Side-chain changes in a nanobody against a cystatin-2-like protein

Target, cystatin-2-like from Myliobatiformes: MDRVLVLVVLLGAAAAAAEEERPPFLLGGLSPVPTDDPEVVNAIRVAEENFNRRSNDVSYTAVYNVTSAQIQVVEGLMYHLNLELRTTVCRKNEPDLRNCPFHQDPQHAKRMTCRFKVWYRPWVGPMEVNESQCTGVLK

Starting nanobody (VHH): QVQLQESGGGLVQPGGSLRLSCAASGSLAGIYKVGWYRQPPGKQREWVATIYNDGSIKYADSVKGRFAISRDNAKNTVYLQMNDLKPEDTAVYYCNAIGRTWSSWGQGTQVTVSS

This is the structural model for those sequences.
Amino acid sequence: MDRVLVLVVLLGAAAAAAEEERPPFLLGGLSPVPTDDPEVVNAIRVAEENFNRRSNDVSYTAVYNVTSAQIQVVEGLMYHLNLELRTTVCRKNEPDLRNCPFHQDPQHAKRMTCRFKVWYRPWVGPMEVNESQCTGVLK
Amino acid sequence: QVQLQESGGGLVQPGGSLRLSCAASGSLAGIYKVGWYRQPPGKQREWVATIYNDGSIKYADSVKGRFAISRDNAKNTVYLQMNDLKPEDTAVYYCNAIGRTWSSWGQGTQVTVSS
């Protein structure tokens, strides 16, 4: 049953022609949160650190843009972040990575769009990345 | 789920002061934090100040030294004292409280700083 699954499924129930399976409904609603909120800023930093720890690239990758930030209250706080990440001119082992310029040359610049779920239970410990998914455009 | 209502907004001249209140319909005991946010005309909502359960406080750089957040647990109310107001402070101000399993936003109160 696809579109027609959709035969039986009310018209449009496949959620558009792209018909990707929607993510499971999460407990508690998502609501937007300003990206300058200090816990959002920290969640973004945790996400950036997580990406670089798992990446095989020698270049440090930094958040270029915060497309959206949403908060979900479950047991604790779940930050849902949509981020654009781009490679910088710095290597990961440099002592201060806070002001690394992004690559301007398309041949060296890598760009990724990433979704992160960052979970924070202040009574338990520091923020932790629960989930991450990145798609990249190699240039 | 606790309901929040902001009050205390209004029209004020530059350099003036206002005190905003965020009154909760129920106990704020056991909350994690209460934050003040604002939405300037035509802009996205931005963070202003937060008071945490342990009493610690954080401010946005643009308001440090001019704004003071405080909490009265007996009245279930969080305040934002705003001094030395500037035209850039014009916005709808919202409070947000976060408990362990819930989050609540107020409806907002308008602050206008104009000659």

The site combines an acidic stretch of the target (Asp36, Asp37 and Glu39, with Pro34 and Pro38 alongside) and a hydrophobic surface formed by strand residues Ile71, Val73, Leu77 and Tyr120 and loop residues Pro122 and Trp123. Numbering runs sequentially along each chain, with no antibody scheme applied.

The structures and binding outcomes here are all predictions, with no experimental measurements behind them. Each round makes one change to the reference, meaning the best design so far.

Round 1. With I98M, predicted binding deteriorates relative to the reference. The binder's Ile98, in CDR3, rests against target Leu77. Methionine keeps that contact and reaches target Ile71, while binder Tyr52 gains a hydrogen bond and packing with Glu39. These added contacts don't explain the loss, though a flexible chain may cost more to hold in place than a branched one.

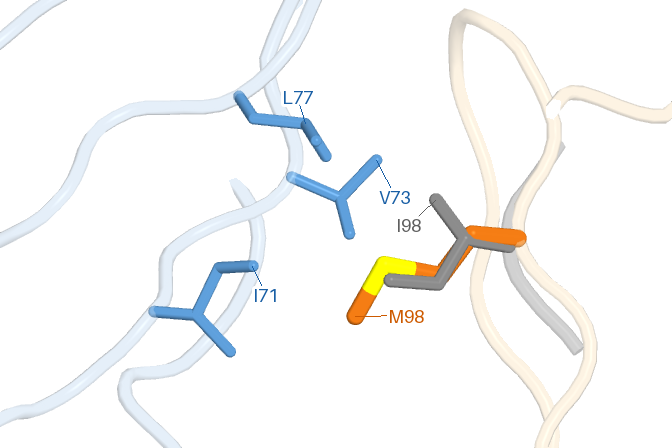
I98M near target Ile71, Val73 and Leu77, with the old side chain gray, the new one orange and target residues blue. Dashes in these pictures mark polar contacts in a single prediction; the text follows the consensus of the predictions, so the two can differ.

Round 2. The T101P variant is predicted to be a far worse binder than the reference. Thr101, in CDR3, only grazes target Val73 and Val74, yet with proline there the model cannot place the nanobody reliably. Proline restricts the backbone and removes its amide hydrogen, so it may distort the loop.

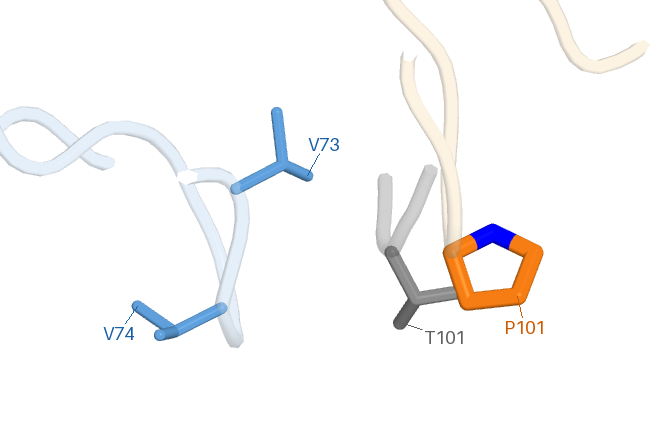
T101P laid onto the earlier design's pose, beside target Val73 and Val74.

Round 3. For K58E, the model expects binding to fall sharply. Lys58, in CDR2, lies against target Pro38. The glutamate instead hydrogen-bonds to target Asn99, with the nanobody docked differently. Pro38 sits amid acidic residues, so charge repulsion plausibly disfavors the original arrangement.

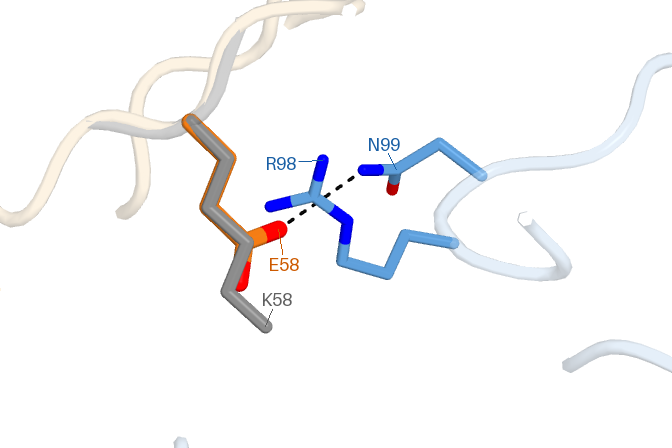
K58E with target Arg98 and Asn99, the old binder laid onto the new pose.

Round 4. With T101V, computed binding deteriorates greatly. Valine trades threonine's hydroxyl for a methyl and still only brushes target Val73 and Val74, plus Leu27. The pose shifts, bringing binder Tyr32 against target Tyr120 and binder Tyr52 against Glu39. The contacts offer no clear cause, but this and the proline result suggest that threonine supports the shape of CDR3.

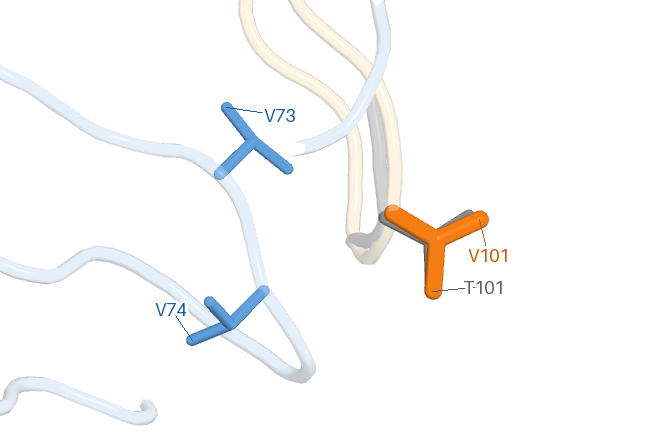
T101V beside target Val73 and Val74, the old binder laid onto the new pose.

Round 5. The Y32R variant is modelled as a much weaker binder than the reference. Tyr32, in CDR1, hydrogen-bonds to target Glu39 and nestles against Glu39, Leu77 and Pro122. With arginine, no dependable binding mode emerges. Although a positive charge could pair with Glu39, the leucine and proline probably need the broad nonpolar face of a ring.

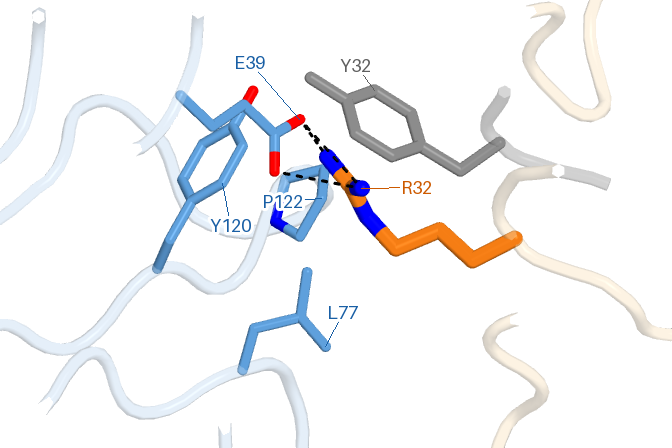
Y32R with target Glu39, Leu77, Tyr120 and Pro122.

Round 6. For Y52V, binding is expected to fall. Tyr52, in CDR2, makes only glancing contact with target Pro38 and Glu39, and valine has no consistent partner on the target. It is probably too short to span the gap.

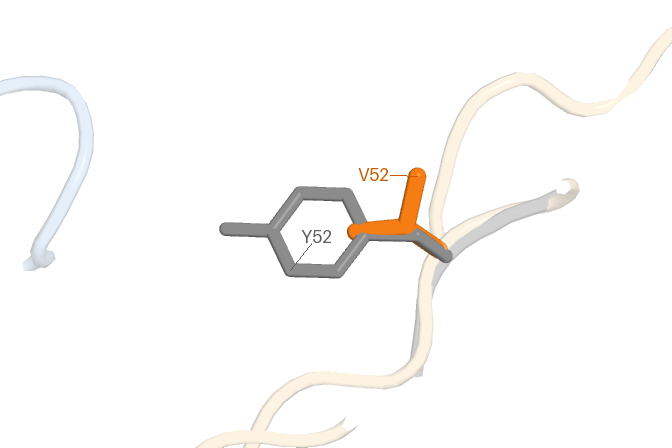
Y52V, the old binder laid onto the new pose, with no target residue close enough to draw.

Round 7. With K33H, predicted binding drops far below the reference. Lys33, in CDR1, forms salt bridges with target Asp37 and Glu39 and also leans on Glu39. The histidine variant finds no convincing position on the target. Histidine is shorter and mostly uncharged at neutral pH, so it likely cannot sustain those bridges.

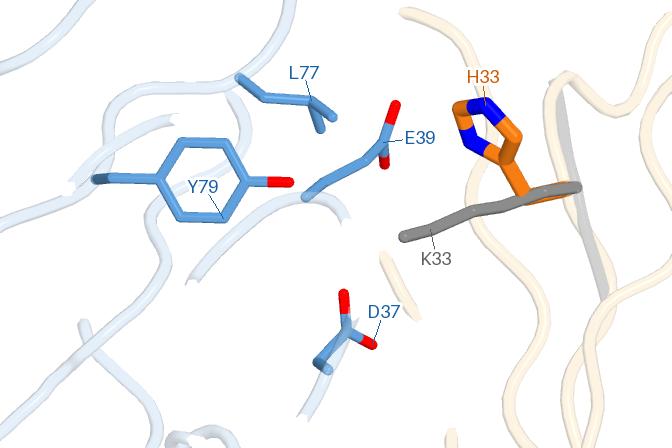
K33H laid onto the earlier design's pose, with target Asp37, Glu39, Leu77 and Tyr79.

Round 8. The K33N variant is computed to be a far poorer binder. Here too the nanobody's placement becomes uncertain. Asparagine can donate hydrogen bonds but lacks lysine's charge and reach, suggesting that polarity alone does not satisfy target Asp37 and Glu39.

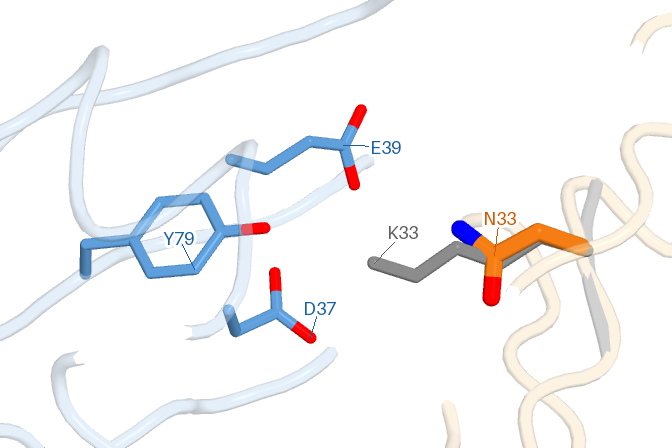
K33N laid onto the earlier design's pose, with target Asp37, Glu39 and Tyr79.

Round 9. For S103M, the model expects binding to rise, and this variant becomes the reference. Ser103, in CDR3, scarcely reaches target Val73, whereas methionine settles against target Ile71. The pose shifts as well: binder Tyr32 meets target Tyr120 and loses its hydrogen bond to Glu39, while binder Tyr52 now packs against Glu39 and hydrogen-bonds to it. A longer nonpolar chain plausibly suits this hydrophobic strand, though the rearranged tyrosines may contribute.

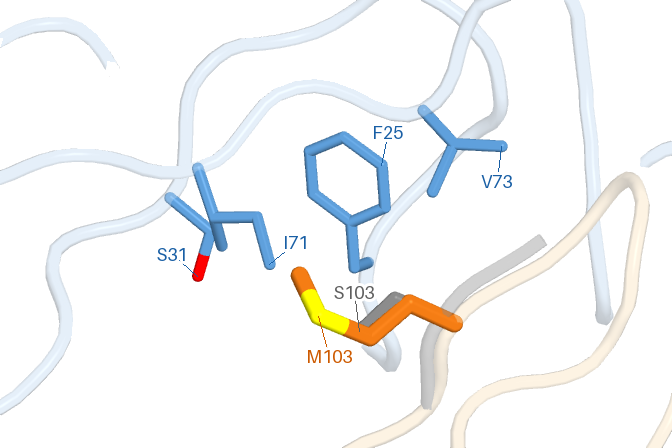
S103M with target Phe25, Ser31, Ile71 and Val73, the old binder laid onto the new pose.

Round 10. With Y32F, predicted binding improves, and the change is carried forward alongside S103M. Phenylalanine keeps the same contacts with target Glu39, Leu77, Tyr120 and Pro122. The tyrosine had already lost its hydrogen bond to Glu39, so removing the hydroxyl may avoid burying a polar group without a partner.

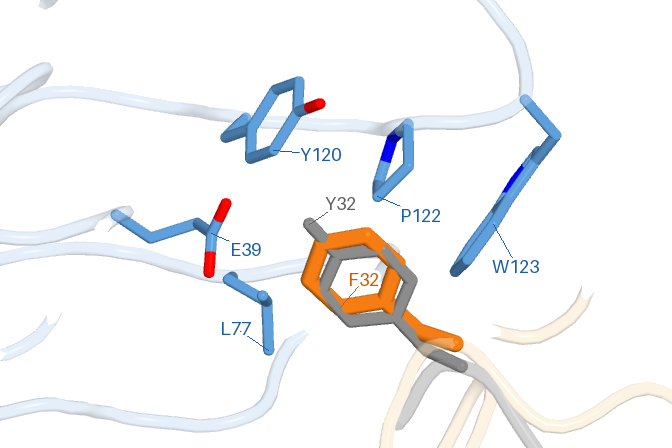
Y32F among target Glu39, Leu77, Tyr120, Pro122 and Trp123.

Round 11. The K33R variant is predicted to be a worse binder than the reference. Arginine forms salt bridges with target Asp37 and Glu39 just as lysine does, so the contacts leave the decline unexplained. Its broad guanidinium group may fit between the acids less well than lysine's compact amine.

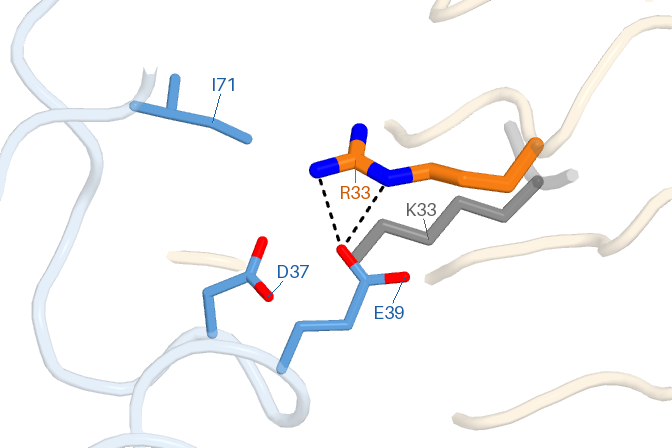
K33R with target Asp37, Glu39 and Ile71.

Round 12. For R100K, the model expects binding to hold about level, so the reference keeps Arg100. Both residues at this CDR3 position lie against target Trp123, presumably through their long carbon chains. The lysine variant also shows a backbone-to-backbone hydrogen bond with target Gly76, as the starting design does, without evident benefit.

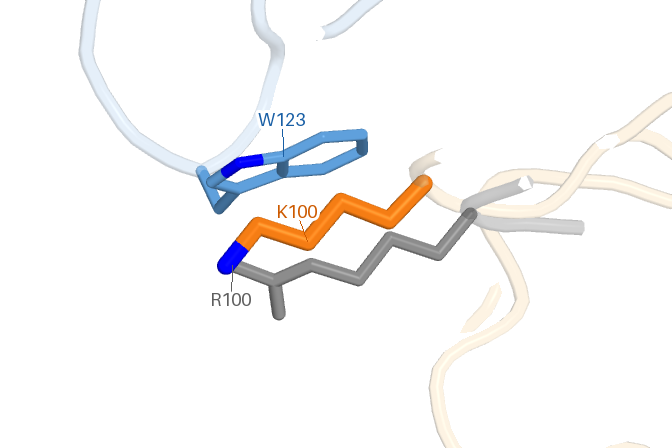
R100K beside target Trp123.

Round 13. With Y52G, modelled binding deteriorates steeply. In the current reference, binder Tyr52 both hydrogen-bonds to target Glu39 and presses against it, while glycine keeps no stable contact and may also loosen CDR2. Binder Arg100 regains its backbone bond to Gly76, which does not compensate.

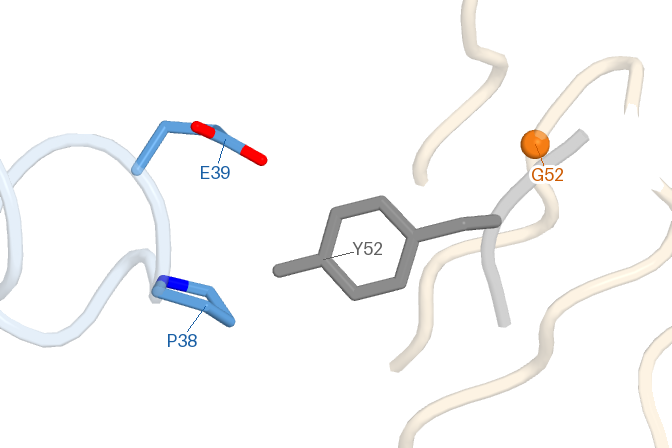
Y52G near target Pro38 and Glu39.

Round 14. The R100Y variant is computed to be about as good a binder as the reference, and Arg100 stays. Tyrosine takes over the contact with target Trp123. Since arginine, lysine and tyrosine all serve, covering the tryptophan seems to matter more here than charge.

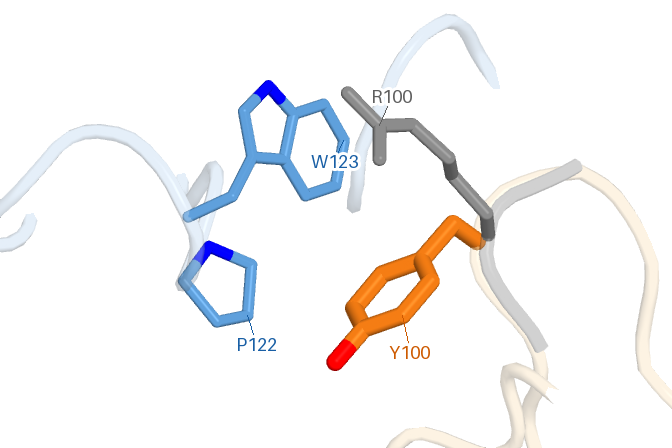
R100Y beside target Pro122 and Trp123.

Round 15. For Y52S, binding is expected to fall a long way. Serine retains a hydroxyl but loses tyrosine's hydrogen bond and packing with target Glu39. Binder Lys33 also loses its salt bridge to Glu39, although the backbone bond from Arg100 to Gly76 returns. As with valine and glycine, the likely problem is a lack of reach and bulk.

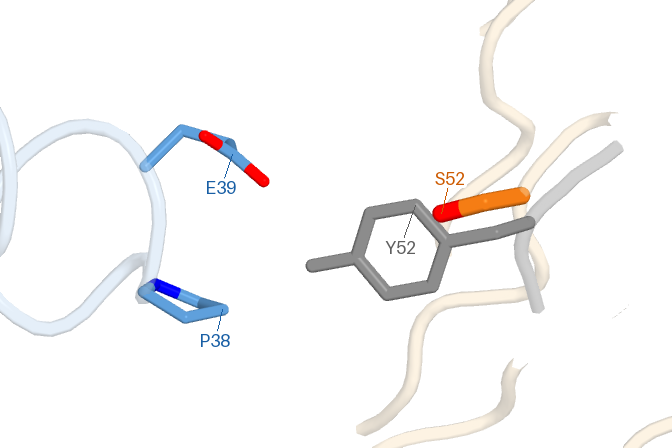
Y52S near target Pro38 and Glu39.

The best design overall carries Y32F and S103M. It is predicted to bind far better than the start, with a confidently modelled interface.

Final nanobody: QVQLQESGGGLVQPGGSLRLSCAASGSLAGIFKVGWYRQPPGKQREWVATIYNDGSIKYADSVKGRFAISRDNAKNTVYLQMNDLKPEDTAVYYCNAIGRTWMSWGQGTQVTVSS

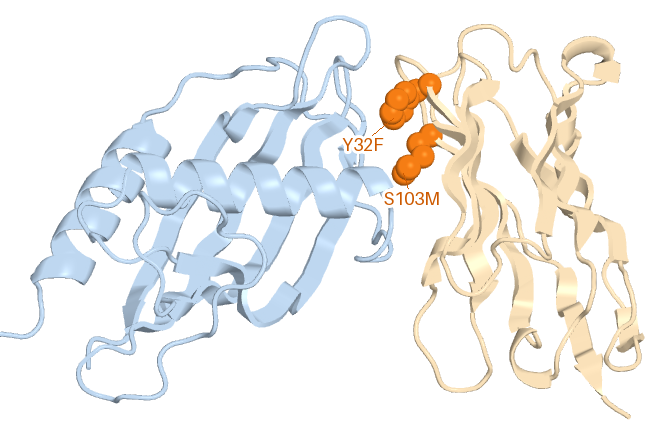
The whole final complex, with the target pale blue, the binder pale orange and the Y32F and S103M side chains as orange spheres.

At the target's acidic stretch, the predictions favor lysine at binder position 33, bridging Asp37 and Glu39, tyrosine at 52 to reach Glu39, and lysine over glutamate at 58, beside Pro38. The binder's framework also takes part, although it was never varied: Tyr37, Arg45 and Trp47 cover target Pro34 and Asp36 to Pro38, and Trp105 hydrogen-bonds to target Ser31.

On the hydrophobic surface, they favor methionine at binder position 103 against Ile71 and, with that in place, phenylalanine at 32 against Leu77, Tyr120 and Pro122. Isoleucine is preferred to methionine at 98, next to Leu77, while position 100 accepts arginine, lysine or tyrosine against Trp123.

The predictions argue against shrinking binder Tyr52, replacing Lys33 even with arginine, placing arginine at 32 or an acid at 58, and exchanging Thr101 for proline or valine, however little it touches the target.